Mutating a minibinder against adhesion G protein-coupled receptor E5

The target was the GAIN-B domain of adhesion G protein-coupled receptor E5 from Bos taurus.

Target sequence: TYRSLDNTELSLVVQEQGKGNVTVGQSHARMLLDWAVAAAAEESGPTVVGILSSQNMKKLLANASLKLDSEKLKETYKSPVRGAKVTLLSAVSSVFLSNTNTEKLDSNVSFAFALHEQPELKPRQELICAFWKKDSNGNGSWATTGCWKMGRGNGSITCQCSHLSSFAILMAHYDVE

Starting binder sequence: HDDDGDDDDEKKELRKLLKKTMKDFYKAYMIIVKVARKNKIKKDEQELFDRFFEGIYYFIRNN

Modelled complex:
């Protein structure tokens, strides 16, 4: 079941039993998921898997920050990193799964996110597979824990993540001392 | 009494984008709920909403 709206694309798949891998998504993002992972907690009845990709989100999330792994960045750049400016390069894709445990998956889920532009990376820049991490106050920030960039090709970035949430590709511009 | 002038044009465009985005989210959520009900998914509507929107919705609205 697929629906295209003004700024969004919704893709849904409903299946009852494992059929190996399931692909969900359209033009902005595609998700490849092992059906055994999607259906693991609910042994009876169908499972619903969905992805909602929202474009034109850059201005709405302009004040969002990226949680930095300062130790890893210092090791990478051989100097402390004071901060980063981030820009959104993809739609924001939110994943829905009717199964109960999406915070820790038995196996990783693969994503491909289409880039709105094809940047040439300069020093101290990188493309990041990010997810939205809610804090206790109801706000939140971009984070990278449990998500890894696997490659870039065909105008897209491929990511693997061990959890399901809202994802995007960011361009980070690090401020290195 | 509507002289919110040129200084608010950018803010008005952002509010229009926000309103359009929230409308699309609501429509998508209602589709998800209908599909879940048709397939007898046992989760209540609040749990489905929370799992779908995980806080980014809140950030955007309270920006």
């Amino acid at each position: 079941t697929y629906r295209s709206l003004d700024n969004t694309e919704l893709s849904l798949v409903v299946q009852e039993q494992g059929k190996g891998n399931v692909t969900v998504g359209q033009s902005h993002a595609r998700m490849l998921l092992d059906w055994a992972v999607a259906a693991a907690a609910e042994e009876s009845g169908p499972t619903v898997v969905g992805i909602l990709s929202s474009q034109n989100m850059k201005k709405l999330l302009a004040n969002a920050s990226l949680k930095l792994d300062s130790e890893k960045l210092k090791e990478t750049y051989k100097s402390p990193v004071r901060g980063a400016k981030v820009t959104l390069l993809s739609a924001v894709s939110s994943v829905f799964l009717s199964n109960t445990n999406t915070e820790k998956l038995d196996s990783n889920v693969s994503f491909a996110f289409a880039l709105h532009e094809q940047p040439e990376l300069k020093p101290r820049q990188e493309l990041i597979c990010a997810f939205w991490k809610k804090d206790s106050n109801g706000n939140g920030s971009w984070a990278t824990t449990g998500c890894w960039k696997m490659g870039r090709g065909n105008g897209s970035i491929t990511c693997q993540c061990s959890h399901l949430s809202s994802f995007a590709i960011l361009m980070a511009h690090y401020d290195v001392e | 009494h509507d002289d919110d002038g040129d200084d608010d044009d950018e803010k008005k465009e952002l509010r229009k984008l926000l309103k359009k985005t929230m409308k699309d989210f609501y429509k998508a959520y209602m589709i998800i709920v209908k599909v879940a009900r048709k397939n007898k998914i046992k989760k209540d509507e609040q749990e489905l909403f929370d799992r779908f929107f995980e806080g980014i919705y809140y950030f955007i609205r309270n920006n």

All structures and binding outcomes described here were computed, and none was tested by experiment.

1. Mutating binder leucine 17 to isoleucine gave a variant expected to bind about as well as the starting design. Leu17, in the first helix, rested against the target's helical Leu60. Isoleucine kept that contact and added target Asn56, while small contacts came and went elsewhere. The two side chains are equal in size and similarly hydrophobic, which probably made them interchangeable here. The starting design remained the best so far.

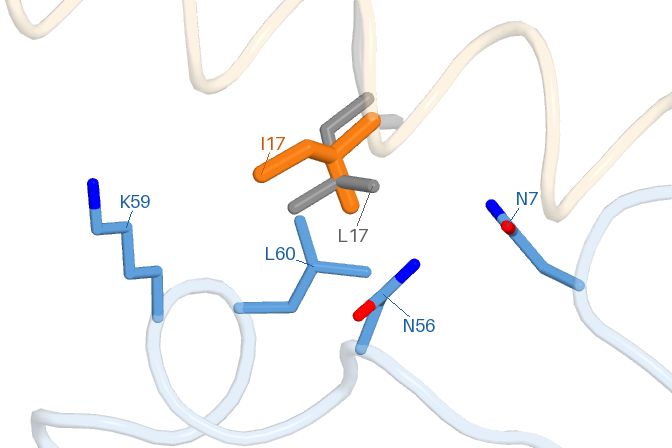
Binder leucine 17 to isoleucine, with the old side chain in gray, the new one in orange, and target Asn7, Asn56, Lys59 and Leu60 in blue. Only one of the repeated predictions is pictured each time, with dashes for its possible hydrogen bonds; the text follows the consensus of the predictions, so the two can differ.

2. Changing leucine 17 to valine, leucine 18 to phenylalanine and phenylalanine 59 to leucine produced what was expected to be a weaker binder. Val17 reached target Asn56, Lys59 and Leu60, but Phe18 only grazed Leu60, against which the original leucine had sat. In the binder's second helix, Leu59 stayed beside target Trp132 and traded Leu61 and Ala64 for Met57, Val92 and Trp142 as the binder moved. Extra bulk at position 18 or the loss of the ring at 59 may have hurt, but their effects could not be separated. None of the three was kept.

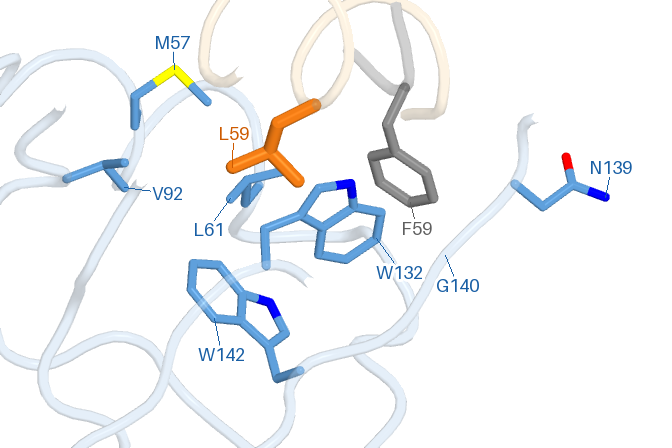
Binder phenylalanine 59 to leucine, shown with target residues including Met57, Leu61, Val92, Trp132 and Trp142.

3. A weaker binder was also expected when isoleucine 41 was mutated to methionine. From the loop between the binder's helices, Ile41 had contacted target Val48 and Ser98. Methionine left Ser98 and lay along target Pro46, Thr47 and Val48. Farther away, binder Phe52 lost target Phe96, and binder Ile60 lost Met57 and Leu61. These hydrophobic losses may have outweighed the gains, which included a salt bridge from binder Lys20 to target Asp6. Isoleucine stayed.

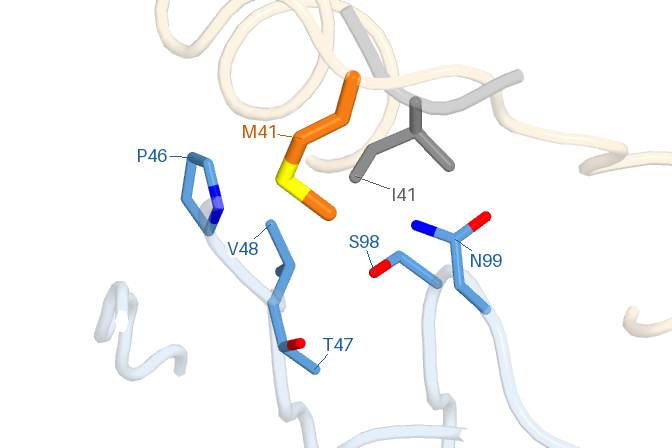
Binder isoleucine 41 to methionine, with target Pro46, Thr47, Val48, Ser98 and Asn99.

4. Aspartate 24 to asparagine, combined with glutamate 54 to tryptophan, left predicted binding about the same. Binder Asp24 had sat near another negative charge, target Asp6, and the neutral asparagine instead formed hydrogen bonds to target Asp6 and Asn7. Trp54 merely brushed target Lys134 and Gly138, so its large ring found little to cover. Removing a repulsion looks helpful, and the contacts did not explain why no benefit followed. Both mutations were set aside.

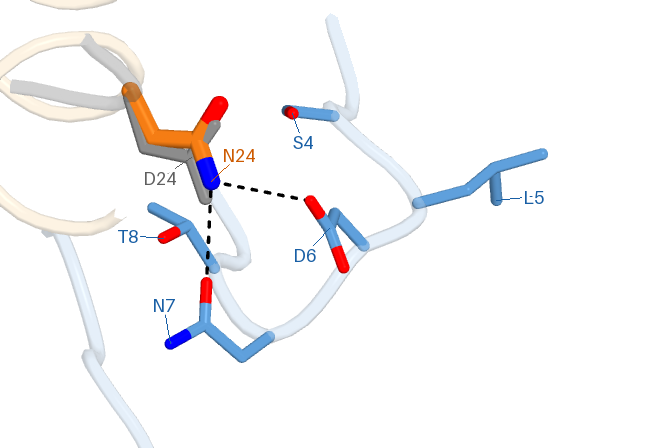
Binder aspartate 24 to asparagine, beside target Ser4, Leu5, Asp6, Asn7 and Thr8.

5. The variant pairing leucine 17 to isoleucine with leucine 48 to valine was expected to be neither a stronger nor a weaker binder. Ile17 lay against target Lys59 and Leu60. In the second helix, the shorter Val48 no longer reached target Phe96 and only skimmed Leu97 and Ser98. The binder settled differently, and its Asp24 gained hydrogen bonds to the target backbone at Asp6 and Thr8, perhaps offsetting the loss. The starting design was still the best so far.

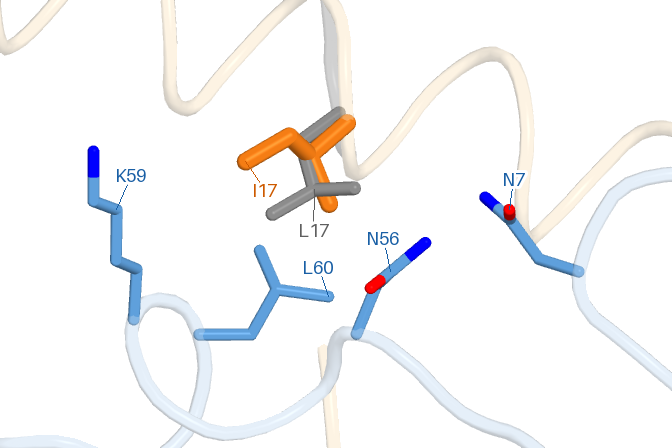
Binder leucine 17 to isoleucine, near target Asn7, Asn56, Lys59 and Leu60.

6. Mutating arginine 51 to lysine and glutamate 54 to proline made no real difference to expected binding. Arg51 had hydrogen-bonded to the backbone of target Leu97. In the repositioned binder, Lys51 lay against target Phe96 and hydrogen-bonded to Thr102, while Pro54 met target Trp132 and Lys134. Proline tends to strain a helix, which might have cancelled the value of these new contacts. Neither mutation was carried forward.

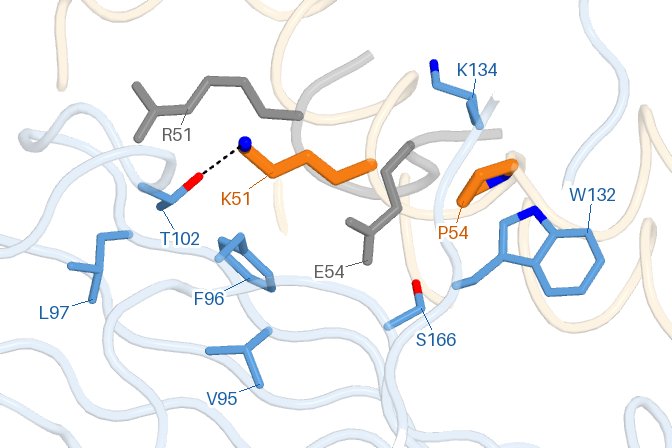
Binder arginine 51 to lysine and glutamate 54 to proline, with target residues including Phe96, Leu97, Thr102, Trp132 and Lys134.

7. With alanine 28 changed to leucine, the variant was expected to be a comparable binder. Ala28, in the first helix, had contacted only target Leu52, whereas leucine also reached Leu5, Thr8, Glu9 and Leu10. Along the same helix, however, binder Thr21, Asp24 and Asn39 lost their contacts with target Leu60, Thr8 and Val14, respectively. The larger side chain seemed to gain its contacts at its neighbors' expense, and alanine was retained.

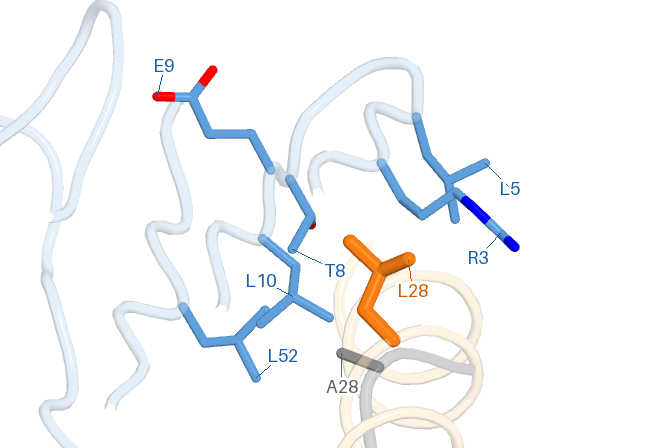
Binder alanine 28 to leucine, among target Arg3, Leu5, Thr8, Glu9, Leu10 and Leu52.

8. Phenylalanine 25 to asparagine gave a variant expected to be a stronger binder. Both side chains, projecting from the first helix, contacted Leu52 in a target strand, but the binder as a whole moved. Its Leu17 gained target Asn56, its Ala28 gained Leu10, and its Lys20 formed a salt bridge with Asp6, although a few other contacts were lost. An aromatic ring would seem the natural partner for leucine, yet its bulk may have kept the helix from seating well. This variant became the best design so far.

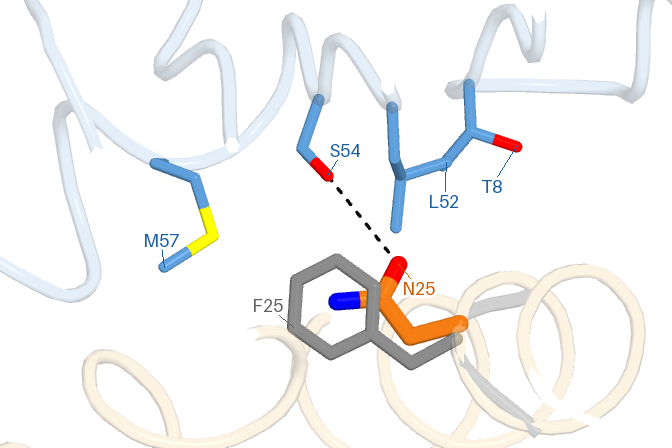
Binder phenylalanine 25 to asparagine, with target Thr8, Leu52, Ser54 and Met57.

9. On the design carrying Asn25, mutating glutamate 47 to lysine was expected to make a weaker binder. Neither residue held a lasting contact with the target from this site in the second helix. The binder nonetheless changed position: its Leu17 left target Asn56 and its Lys43 left Phe96, while its Thr21 exchanged contact with Leu60 for a hydrogen bond to Asn7. No direct interaction accounted for the effect of reversing the charge, and the variant was dropped.

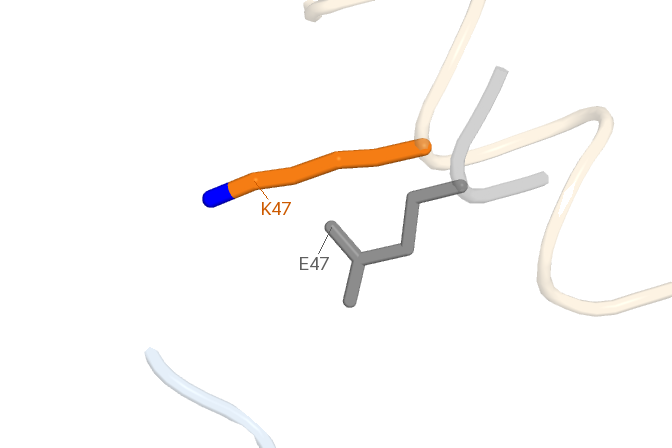
Binder glutamate 47 to lysine, with no target residue near enough to be drawn.

10. Predicted binding held roughly level when alanine 28 was mutated to glutamate and phenylalanine 52 to methionine. Glu28 kept target Leu10 and Leu52, reached Leu5, and added a salt bridge to Arg3 and a hydrogen bond to Thr8. Binder Met52 kept target Leu52 and Ser94 and picked up Phe96. Meanwhile the binder moved, drawing its Leu17 off target Asn56 and its Thr21 off Leu60. Those losses, or the cost of partly burying a charge, may have balanced the gains. The best design so far was unchanged.

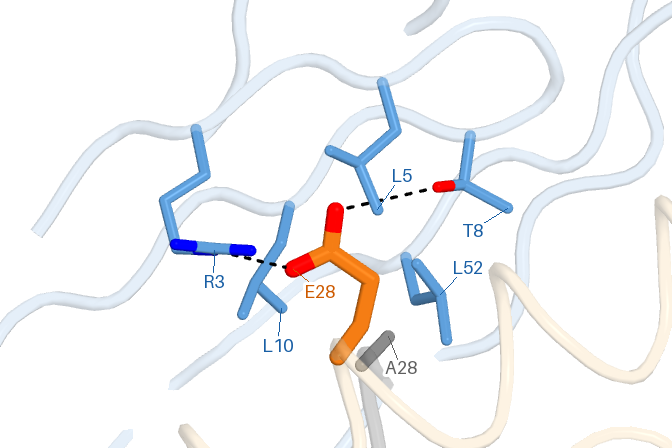
Binder alanine 28 to glutamate, with target Arg3, Leu5, Thr8, Leu10 and Leu52.

11. Leucine 18 to alanine, together with glutamate 47 to lysine, was expected to yield a slightly stronger binder. Leu18 had only marginal contact with target Leu60 in the best design so far, whereas Ala18 sat against it. Lys47 now hydrogen-bonded to target Thr102, and binder Arg51 gained target Ser166. Since Lys47 alone had been unfavorable in the same background, alanine appeared to make the difference, perhaps by letting the helix lie closer. It was not tried alone, so it may have needed the lysine. Both mutations were carried forward.

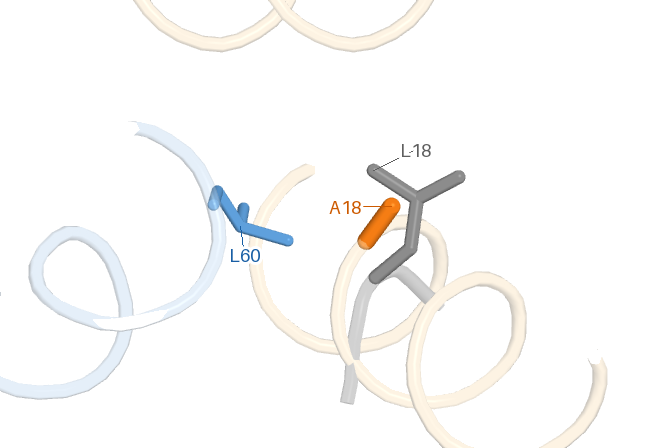
Binder leucine 18 to alanine, next to target Leu60.

12. Mutating valine 35 to threonine gave a variant expected to match the best design so far. Val35, late in the first helix, had been at the edge of contact with target Leu12 and Val14. Threonine, similar in shape but bearing a hydroxyl, settled against Leu12. Elsewhere, binder Phe52 regained target Phe96 while binder Arg51 lost Ser166. The site seemed to accept either small branched residue, and the mutation was not adopted here.

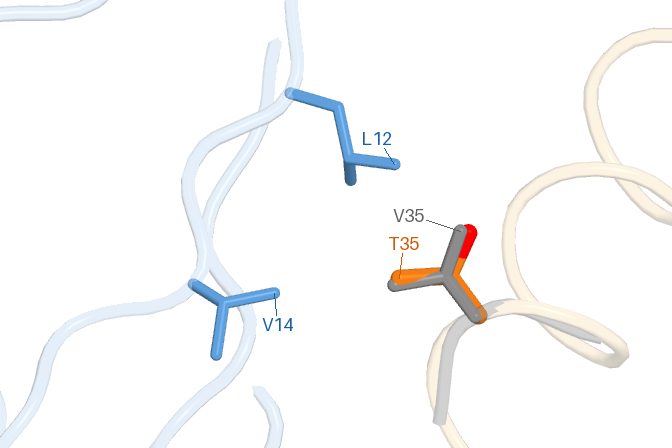
Binder valine 35 to threonine, with target Leu12 and Val14.

13. The combination of threonine 21 to serine and leucine 48 to valine was expected to be a far weaker binder. Thr21 had rested on target Leu60, but serine, lacking its methyl group, hardly reached Leu60 or Met57. Val48 lost target Phe96. The binder moved, and its Leu17 came away from target Asn56 and Lys59. Val48 had been tolerated in variant 5, which casts suspicion on Ser21, but that was a different background, and loosening both helices at once may have been the cause. Both mutations were discarded.

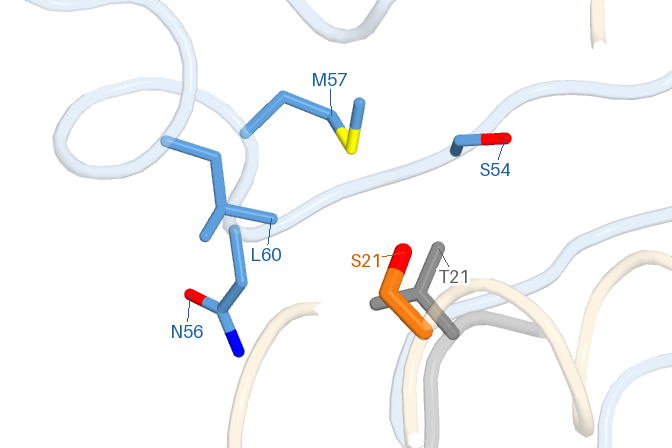
Binder threonine 21 to serine, with target Ser54, Asn56, Met57 and Leu60.

14. Leucine 17 to isoleucine, now in the design carrying Ala18, Asn25 and Lys47, left expected binding essentially unchanged. Isoleucine held target Asn56 and Leu60 but not Lys59. Binder Lys20 lost its salt bridge to target Asp6, while binder Lys43 gained target Phe96 and Ser98. As in variant 1, either hydrophobic side chain seemed able to cover target Leu60, and leucine was kept.

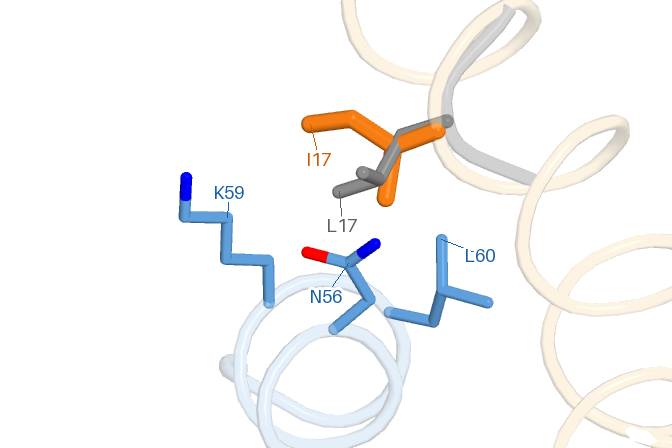
Binder leucine 17 to isoleucine, facing target Asn56, Lys59 and Leu60.

15. Mutating valine 35 to threonine, lysine 43 to leucine and tyrosine 57 to isoleucine gave what was expected to be a slightly stronger binder. Thr35 again met target Leu12. In the binder's loop, Leu43 rested on target Ser98, which lysine had only brushed, while Ile57 largely gave up tyrosine's contact with target Gly138. Binder Leu14, Thr21 and Phe52 gained target Lys59, Met57 and Phe96, respectively. Thr35 alone had been neutral, so the gain probably involved Leu43, Ile57 or their combination with it. All three were kept.

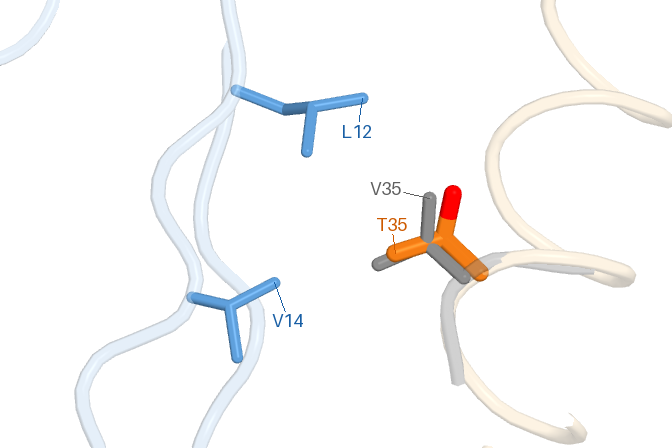
Binder valine 35 to threonine, alongside target Leu12 and Val14.

Variant 15 was the best design overall and was expected to be a far stronger binder than the start. It carried leucine 18 to alanine, phenylalanine 25 to asparagine, valine 35 to threonine, lysine 43 to leucine, glutamate 47 to lysine and tyrosine 57 to isoleucine, and its interface was predicted with confidence.

Final binder sequence: HDDDGDDDDEKKELRKLAKKTMKDNYKAYMIIVKTARKNKIKLDEQKLFDRFFEGIIYFIRNN

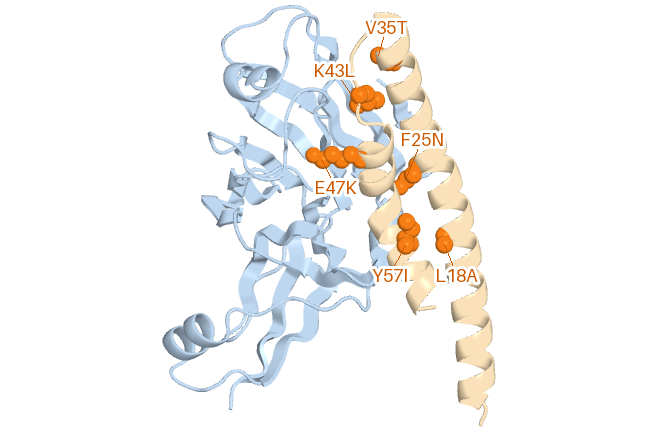
The whole final complex, with the target in pale blue, the binder in pale orange and the side chains that differ from the start as orange spheres.

Against this target, the predictions favored a first helix that covered hydrophobic surface with small or medium side chains. Binder Leu17, Ala18 and Thr21 gathered around target Leu60, with isoleucine an equal choice at 17. Binder Asn25, Ala28, Ile31, Ile32 and Thr35 ran across the target strands bearing Leu52, Leu10 and Leu12, and binder Lys20 supplied a positive charge for target Asp6. The clearest single gain came from asparagine in place of phenylalanine at 25.

In the loop and second helix, the favored design placed Ile41 against target Val48, and the hydrophobic Leu48 and Phe52 against target Phe96. Its aromatic Tyr58 and Phe59 covered target Trp132 and Leu60, respectively. Polar side chains at binder positions 47, 51, 54, 61 and 62 added hydrogen bonds, although several of these positions were never varied alone.

The predictions argued against methionine at 41, lysine at 47 without alanine at 18, shortening residues 21 and 48 together, and the combination of Val17, Phe18 and Leu59. Larger side chains at 28 added contacts without improving expected binding, which suggested that the seating of both helices mattered more than the reach of any one residue.